# Tuning a nanobody against a Mesorhizobium 4'-phosphopantetheinyl transferase

The target is a 4'-phosphopantetheinyl transferase family protein from an unclassified Mesorhizobium.

Target sequence: MTKETADPNRIDLWYARLEDFTEEEQAACLRLSSPLERQRYEAFKSRDAGLQYLAGRGLVRTTLSRYRNIAPQDWRFLANRNERPFLDPELGVANLHFNLSHTRGLVACVVGAIEEIGVDVERRDRDAGLDELAPVVLAPVEKERFAKLPRDLQPEFFFAHWTLKEAYVKARGMGLSLPVQEICLDIASSPPTMSFAGAIDDDPARWRLWTLRPTVEHIVGVAAAPAGGQLSLNARQTRVINRD

Starting nanobody, numbered sequentially along the chain: EVQLLESGGGLVQPGGSLRLSCAASGRTSGLKGTGWFRQAPGKGREFVATINITYGFTYYGDSVKGRFTISRDNSKNTAYLQMNSLRAEDTAVYYCAASENWSGFGSEEDEYQYWGQGTQVTVSS

The predicted pose of the binder on its target:
């Protein structure tokens, strides 16, 4: 059984479909969960929201165990001001970082030796509320491009931008919202690129971005800022409870 | 855990106004958004309004656009729904909901992890 390497030149995206998340696997996730995580799970009123939470926490625990000889139930997390989990420094684990995202039908976790990593997953077939959301999310040039698209193409365009902007914001790890309208993306390039208008104190050239479409319903944005050199993304589908 | 308490419901005449409040308590620091849903007798639950806490954007159901306004007081962890020009069809139990994992527009029930018990709004002469 070979452990994964937390290589500074590679990040790994692990994702699991909730349609594959069996009752047996749900029970296993509960057994791996901390008392606080179990309490939070039991408090959810929506079954789907609860399953997303359970699968997300289970995926993180089982995935991190692929990289270190720590059992899934033995990982400890703290939460930042936005309730985003990170590894408890008292574990003494170096050069291992993660970020988690989930939505209806999918959970995803990005892992690597890079501290500034982020992931966001969304359903790309939603169109309700785009007219209200686009003005507050899209940069001016992006709004012009959005408005010129046929209506049936607007959701895909919007969520390709949204997921990358959210991944970037999460990777920056700040407690405050960045002005996402000042992030300008070129999603037509391969890989996607970004630039900043005015207010963002960061160098866009240090970032690598990826857009993935693991299912017909989902789009995933990933952002990472390596210390230097080339960075690759390895994307893999998994079960929340794995045997590897 | 997060607890939500709605208040401000009651009986009002058509054309009148009410302001609903949703006070959040407990582990509120991770909340990303607050929404309002309503359920009329014999009907399914309907999306009313949402406010994203991080970016401040709002979104409204078609049946209430222009008449209802959602807002938030971050210092009190309280969201408000100002309901103006009330109509008989606005009669319902109104539920507050809160999300700590905002992965969409906030218009769908499965985006909300915490729910209040509801407050009755009745519009009749």
């Amino acid at each position: 059984m070979t452990k994964e390497t937390a290589d500074p030149n590679r990040i790994d995206l692990w994702y699991a479909r909730l349609e594959d998340f069996t009752e047996e696997e749900q029970a296993a996730c509960l057994r791996l969960s901390s008392p606080l995580e179990r309490q939070r799970y039991e408090a959810f009123k929506s079954r789907d929201a609860g399953l997303q939470y359970l699968a997300g926490r289970g995926l993180v625990r089982t995935t991190l165990s692929r990289y270190r000889n720590i059992a899934p139930q033995d990982w400890r997390f703290l939460a930042n001001r936005n309730e985003r989990p990170f590894l408890d420094p008292e574990l003494g684990v170096a050069n291992l970082h993660f970020n988690l995202s989930h939505t209806r039908g999918l959970v995803a976790c990005v892992v690597g030796a890079i501290e500034e990593i982020g992931v966001d997953v969304e359903r790309r077939d939603r169109d309700a509320g785009l007219d209200e959301l686009a003005p507050v999310v899209l940069a001016p040039v992006e709004k012009e491009r959005f408005a010129k698209l046929p209506r049936d193409l607007q959701p895909e365009f919007f969520f390709a931008h949204w997921t990358l902007k959210e991944a970037y914001v999460k990777a920056r790890g700040m407690g405050l919202s960045l002005p996402v309208q000042e992030i300008c993306l070129d999603i037509a390039s391969s890989p996607p690129t970004m630039s900043f208008a005015g207010a963002i104190d960061d160098d866009p050239a240090r970032w690598r971005l990826w857009t993935l479409r693991p299912t017909v319903e989902h789009i995933v944005g990933v952002a990472a800022a390596p210390a230097g050199g080339q960075l690759s993304l390895n994307a893999r589908q998994t079960r929340v409870i794995n045997r590897d | 855990e997060v607890q939500l308490l709605e208040s401000g419901g009651g009986l009002v005449q058509p054309g009148g106004s009410l302001r609903l409040s949703c006070a959040a308590s407990g582990r509120t620091s991770g909340l990303k958004g607050t929404g309002w849903f309503r359920q009329a007798p014999g009907k399914g639950r309907e999306f009313v309004a949402t406010i994203n806490i991080t970016y401040g954007f709002t979104y409204y159901g078609d049946s209430v656009k222009g008449r209802f306004t959602i807002s938030r007081d971050n210092s009190k962890n309280t969201a408000y729904l100002q309901m103006n020009s009330l109509r008989a069809e606005d009669t319902a139990v109104y539920y507050c909901a809160a999300s700590e994992n905002w992965s969409g527009f906030g218009s769908e029930e499965d985006e909300y992890q915490y729910w209040g018990q509801g407050t009755q709004v009745t519009v009749s002469s």

All structures and binding outcomes here are computational predictions, and none has been measured.

## G104P/Q113D

For G104P/Q113D, the model expects binding to rise. In the binder's CDR3, Gly104 makes little contact, whereas proline rests against the target's aromatic Phe158, Phe159 and Trp162. Asp113 stays against target Phe44 and Ala49, as glutamine did, and adds a backbone hydrogen bond with target Lys45. Either substitution could be responsible, and the pair becomes the parent, the design on which later mutants are built.

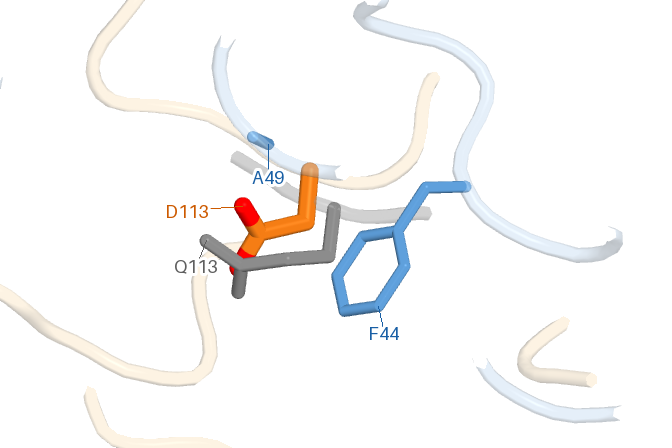
Q113D beside target Phe44 and Ala49, with the old side chain in gray, the new in orange and target residues in blue. These views use one predicted model apiece and draw its polar contacts as dashes; some don't hold up in repeat predictions, and the text doesn't count them.

## F57I

The predicted verdict on F57I is much weaker binding. Phe57, in CDR2, spans a hydrophobic patch formed by the target's Leu133, Val136, Val137, Trp162 and Val180. Isoleucine reaches only Leu133 and Val136, and binder Tyr55 loses its hydrogen bond to target Glu166. A shorter, branched side chain probably cannot cover this patch, so Phe57 stays.

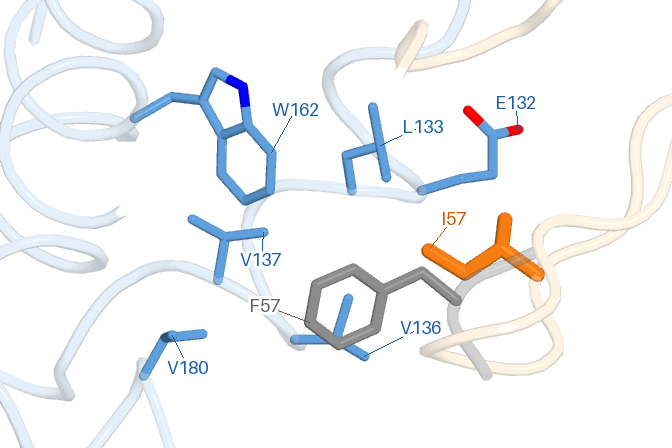
F57I with target Leu133, Val136, Val137, Trp162 and Val180.

## P104A

With P104A, the computed result is a large loss relative to the parent. Alanine still touches target Trp162 but gives up Phe158 and Phe159. Proline's ring likely supplies both a nonpolar surface for these aromatics and a stiffer loop. It is retained.

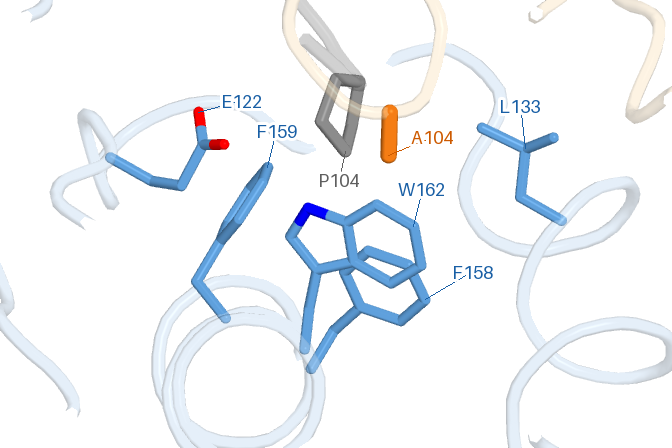
P104A near target Phe158, Phe159 and Trp162.

## Y59S

Y59S appears, in the model, to impair binding. The CDR2 tyrosine lies across the target's Ala128, Gly129 and Glu132, while serine only grazes the last two. This suggests that the broad ring matters and a hydroxyl alone is no replacement. The parent keeps Tyr59.

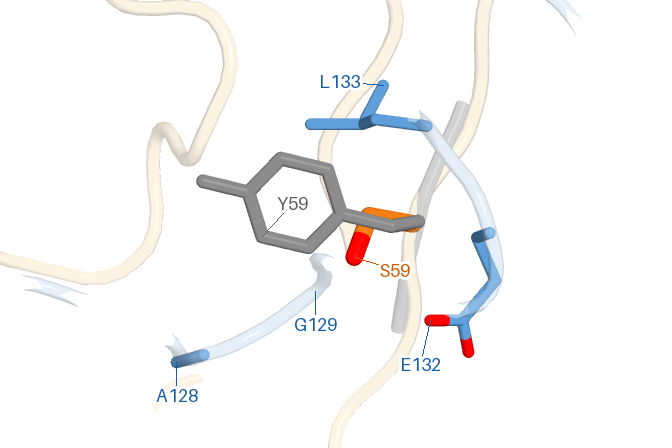
Y59S beside target Ala128, Gly129 and Glu132.

## F105D

The F105D mutant is predicted to perform on par with the parent. In CDR3, Phe105 contacts target Arg126 and Phe159. Aspartate trades the Phe159 contact for a salt bridge with Arg126, but also sits near the negative charge of target Glu122. These effects may cancel, and the substitution is not adopted.

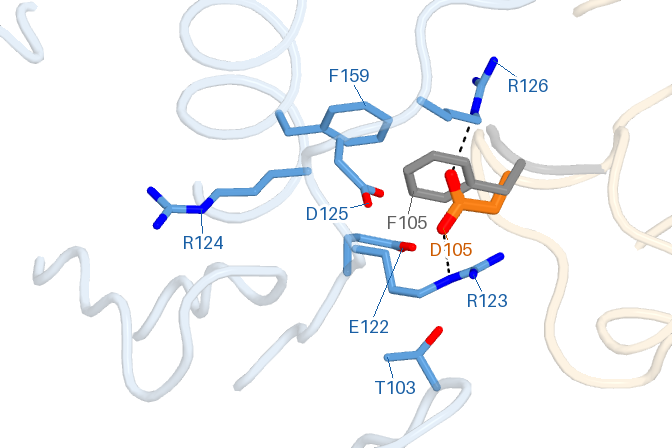
F105D among target Glu122, Arg126 and Phe159.

## Y55W/W102L

For Y55W/W102L, the model expects binding to hold. In CDR2, Tyr55 leans on target Trp162 and Val180 and hydrogen-bonds to Glu166. Tryptophan preserves these interactions and extends to target residues including Val169, Leu178 and Ile183. In CDR3, both tryptophan and leucine at 102 make only light contact. The wider footprint at 55 brings no net gain in this pairing, so the parent stands.

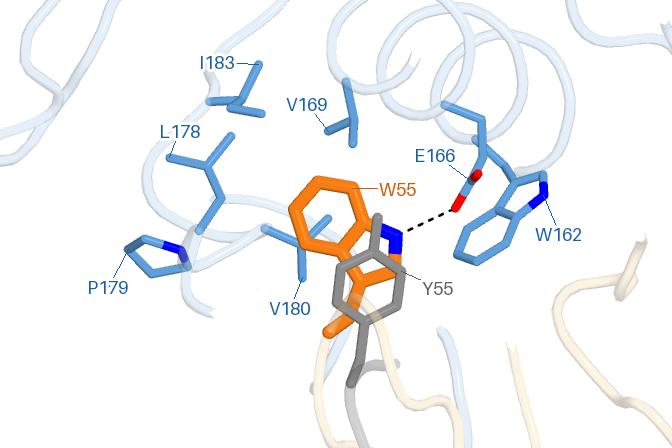
Y55W with target Trp162, Glu166, Val169, Leu178, Val180 and Ile183.

## N101K/E111D

The predicted verdict on N101K/E111D is improved binding. Asn101 hydrogen-bonds to the backbone of target His102, whereas lysine forms salt bridges with the target's acidic Asp120 and Glu122. Glu111 only brushes the target, but the shorter aspartate pairs with target Arg126. Both CDR3 substitutions meet an opposite charge, which plausibly explains the gain, though their shares cannot be separated. This mutant becomes the parent.

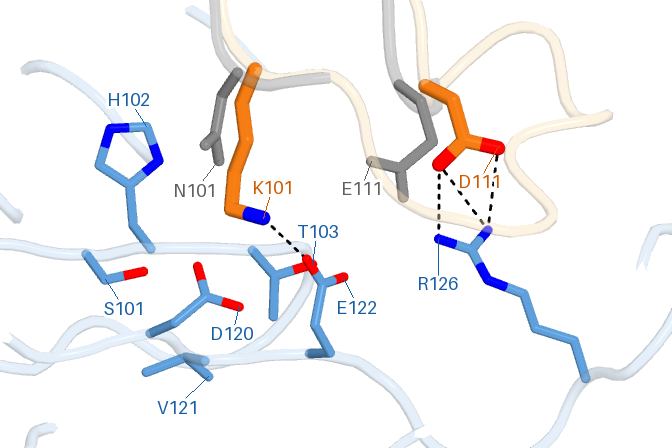
N101K and E111D with target His102, Asp120, Glu122 and Arg126.

## F57W/G106S

For F57W/G106S, the computed result is parity with the parent. Tryptophan covers the same target residues as phenylalanine: Val136, Val137, Trp162 and Val180. In CDR3, serine at 106 merely skims target Arg126, as glycine did. The larger ring seems tolerated without adding anything, and neither substitution is kept.

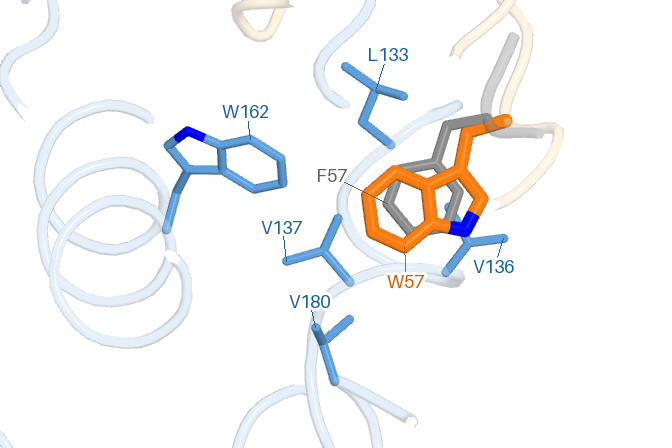
F57W against target Val136, Val137, Trp162 and Val180.

## Y55L/D113E

Y55L/D113E appears to weaken predicted binding. Leucine at 55 touches target Trp162 in place of tyrosine's Val180, while neighboring binder Phe57 slips off target Val137 and Trp162. Glu113 still meets target Phe44 but lacks aspartate's backbone hydrogen bond with Lys45. The cost could lie at either site, and the parent is unchanged.

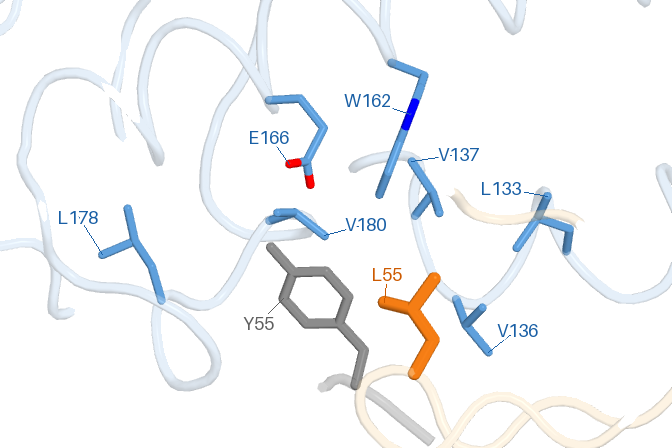
Y55L near target Trp162, Glu166 and Val180.

## S107G/E108R

The S107G/E108R mutant performs about as well as the parent in the model. Position 107 in CDR3 has little contact as either serine or glycine. Glu108 forms salt bridges with target Arg104 and Arg123, whereas arginine lies against Arg104 and brings positive charge near both it and Arg126. That looks unfavorable, although binder Phe105 gains a backbone hydrogen bond to target Arg126. The contacts do not clearly explain the tie, and the pair is set aside.

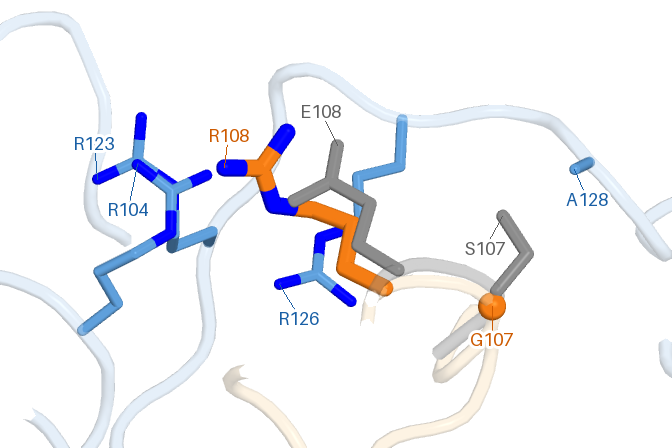
E108R and S107G with target Arg104, Arg123, Arg126 and Ala128.

## E100R

For E100R, the model expects binding to fall. This CDR3 charge reversal replaces a salt bridge to target Arg40 with a like-charge encounter. Arginine does pair with target Glu83, but binder Ser29 loses its hydrogen bond to that same residue. The new pairing apparently cannot cover the losses, so Glu100 remains.

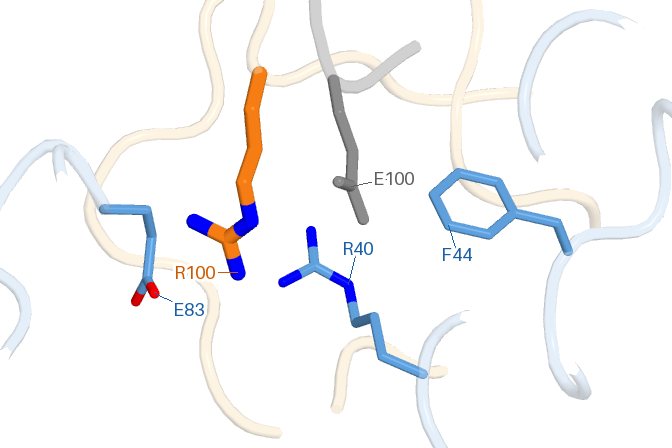
E100R with target Arg40, Phe44 and Glu83.

## T54S

The predicted verdict on T54S is steady binding. In CDR2, threonine touches target Leu176, while serine, lacking the methyl group, hydrogen-bonds to target Ser177. It looks like an even exchange, and Thr54 stays.

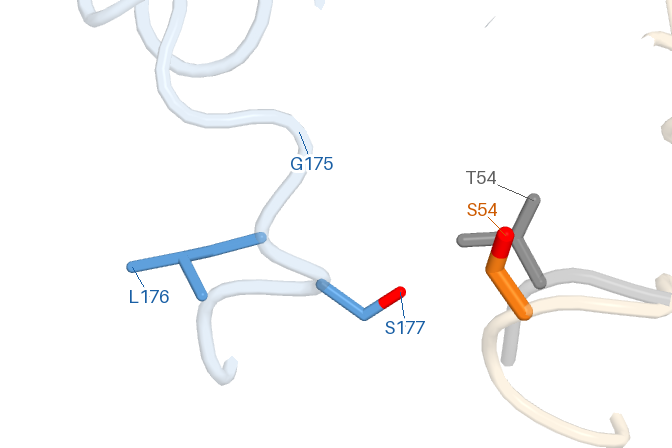
T54S beside target Gly175, Leu176 and Ser177.

## F57Y

With F57Y, the computed result is a loss relative to the parent. Tyrosine contacts target Leu133 but leaves Val136, Val137, Trp162 and Val180, and binder Lys101 loses its salt bridge to target Asp120. Aromaticity alone seems insufficient, perhaps because a hydroxyl at the ring's tip suits this nonpolar patch poorly. Phe57 is retained.

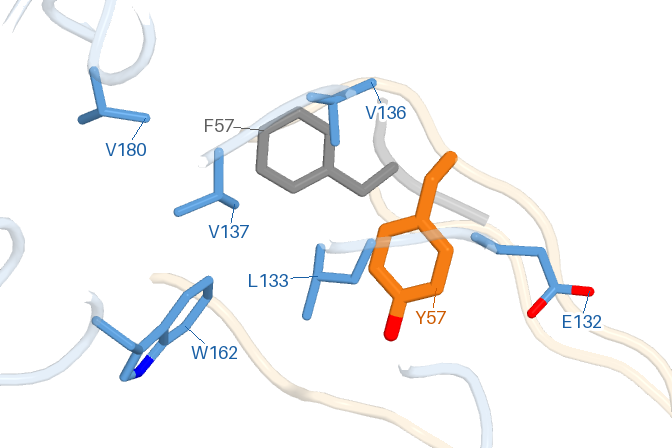
F57Y with target Leu133, Val136, Val137, Trp162 and Val180.

## Y112G/Y114S

Y112G/Y114S appears to impair binding in the model. These CDR3 tyrosines only graze the target, Tyr112 at Ser46 and Tyr114 at Ala43 and Phe44, and their replacements are similarly detached. Direct contacts therefore explain little. The rings may support the loop's shape, since binder Ser103 loses a hydrogen bond to target Glu122 and binder Glu108 loses its salt bridge to target Arg123. Both tyrosines stay.

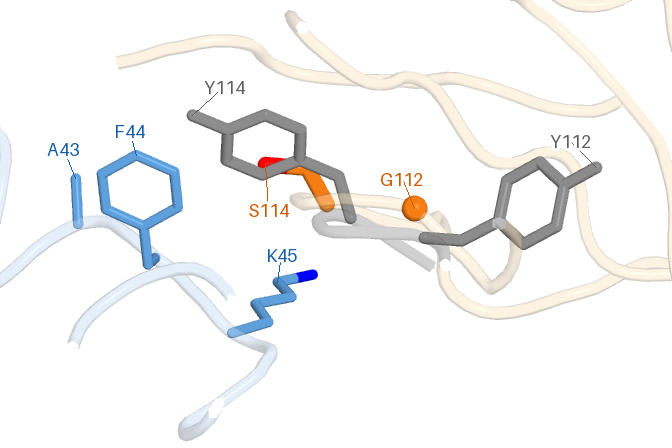
Y114S and Y112G near target Ala43, Phe44 and Lys45.

## Y55P/F105S

The Y55P/F105S mutant is predicted to perform worse than the parent. Proline at 55 meets target Val136 instead of tyrosine's Val180. In this parent, Phe105 sits against much of the target's Arg126 to Leu133 stretch, plus Phe158 and Phe159, while serine hardly makes contact. The whole binder also shifts its pose, so neither substitution can be blamed alone. The pair is dropped.

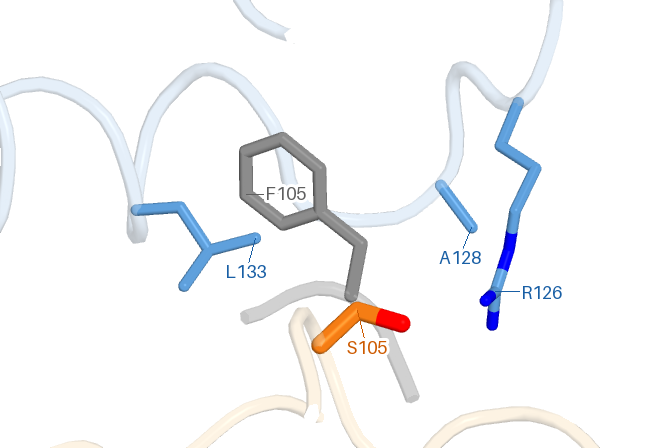
F105S near target Arg126, Ala128 and Leu133, with the old binder laid onto the new pose.

## F105G

For F105G, the model expects binding to rise sharply. Glycine gives up all of phenylalanine's packing and forms a backbone-to-backbone hydrogen bond with target Ala128. The backbone of binder framework residue Tyr60 also gains a hydrogen bond to target Glu132.

Simply removing the ring is an unlikely explanation, since aspartate made no difference in an earlier parent and serine was part of a weaker pair. Glycine's backbone freedom may instead let the loop settle closer to the target. The substitution is kept.

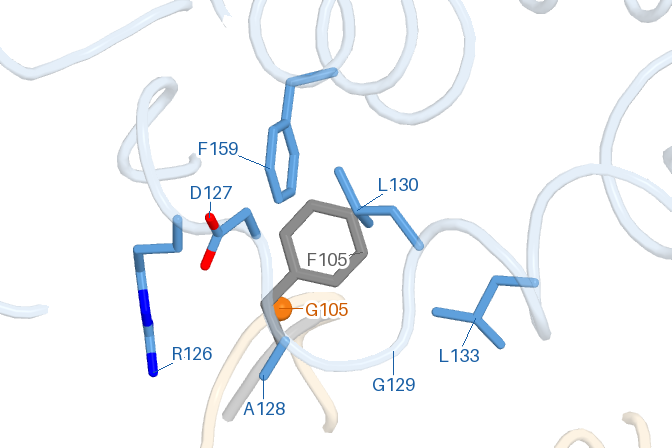
F105G with target Arg126, Ala128, Leu130, Leu133 and Phe159.

## The final design

The best design overall carries N101K/G104P/F105G/E111D/Q113D, all in CDR3. It is predicted to bind far better than the starting nanobody, and its interface is modelled with confidence.

Final sequence: EVQLLESGGGLVQPGGSLRLSCAASGRTSGLKGTGWFRQAPGKGREFVATINITYGFTYYGDSVKGRFTISRDNSKNTAYLQMNSLRAEDTAVYYCAASEKWSPGGSEEDDYDYWGQGTQVTVSS

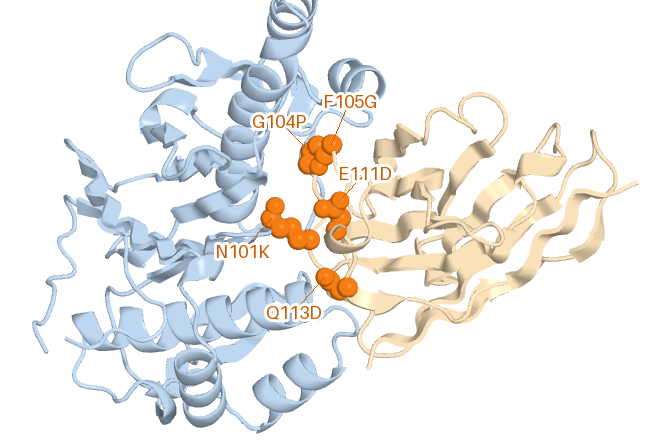
The final complex, with the target in pale blue, the binder in pale orange and side chains that differ from the start as orange spheres.

## What this target wants from a binder

The predictions favor nonpolar rings on the target's hydrophobic surface. Binder Phe57 covers the patch around target Val136, Val137, Trp162 and Val180, where tryptophan also seems acceptable. Binder Pro104 fits against target Phe158, Phe159 and Trp162, and binder Tyr59 lies over target Ala128, Gly129 and Glu132. Position 55 appears to suit tyrosine or tryptophan near target Glu166, though it was only changed in pairs.

They also favor matched charges: binder Glu100 at target Arg40, Lys101 at target Asp120 and Glu122, and Asp111 at target Arg123 and Arg126. Backbone hydrogen bonds complete the picture, from binder Gly105 to target Ala128 and from binder Asp113 to target Lys45. The evidence for 101, 111 and 113 comes from paired substitutions.

The predictions argue against isoleucine or tyrosine at binder position 57, shrinking Tyr59 or Pro104, reversing the charge at 100, and removing Tyr112 and Tyr114 together. They also give no reason to chase contact for its own sake: at 105, glycine is predicted to do far better than an extensively packed phenylalanine.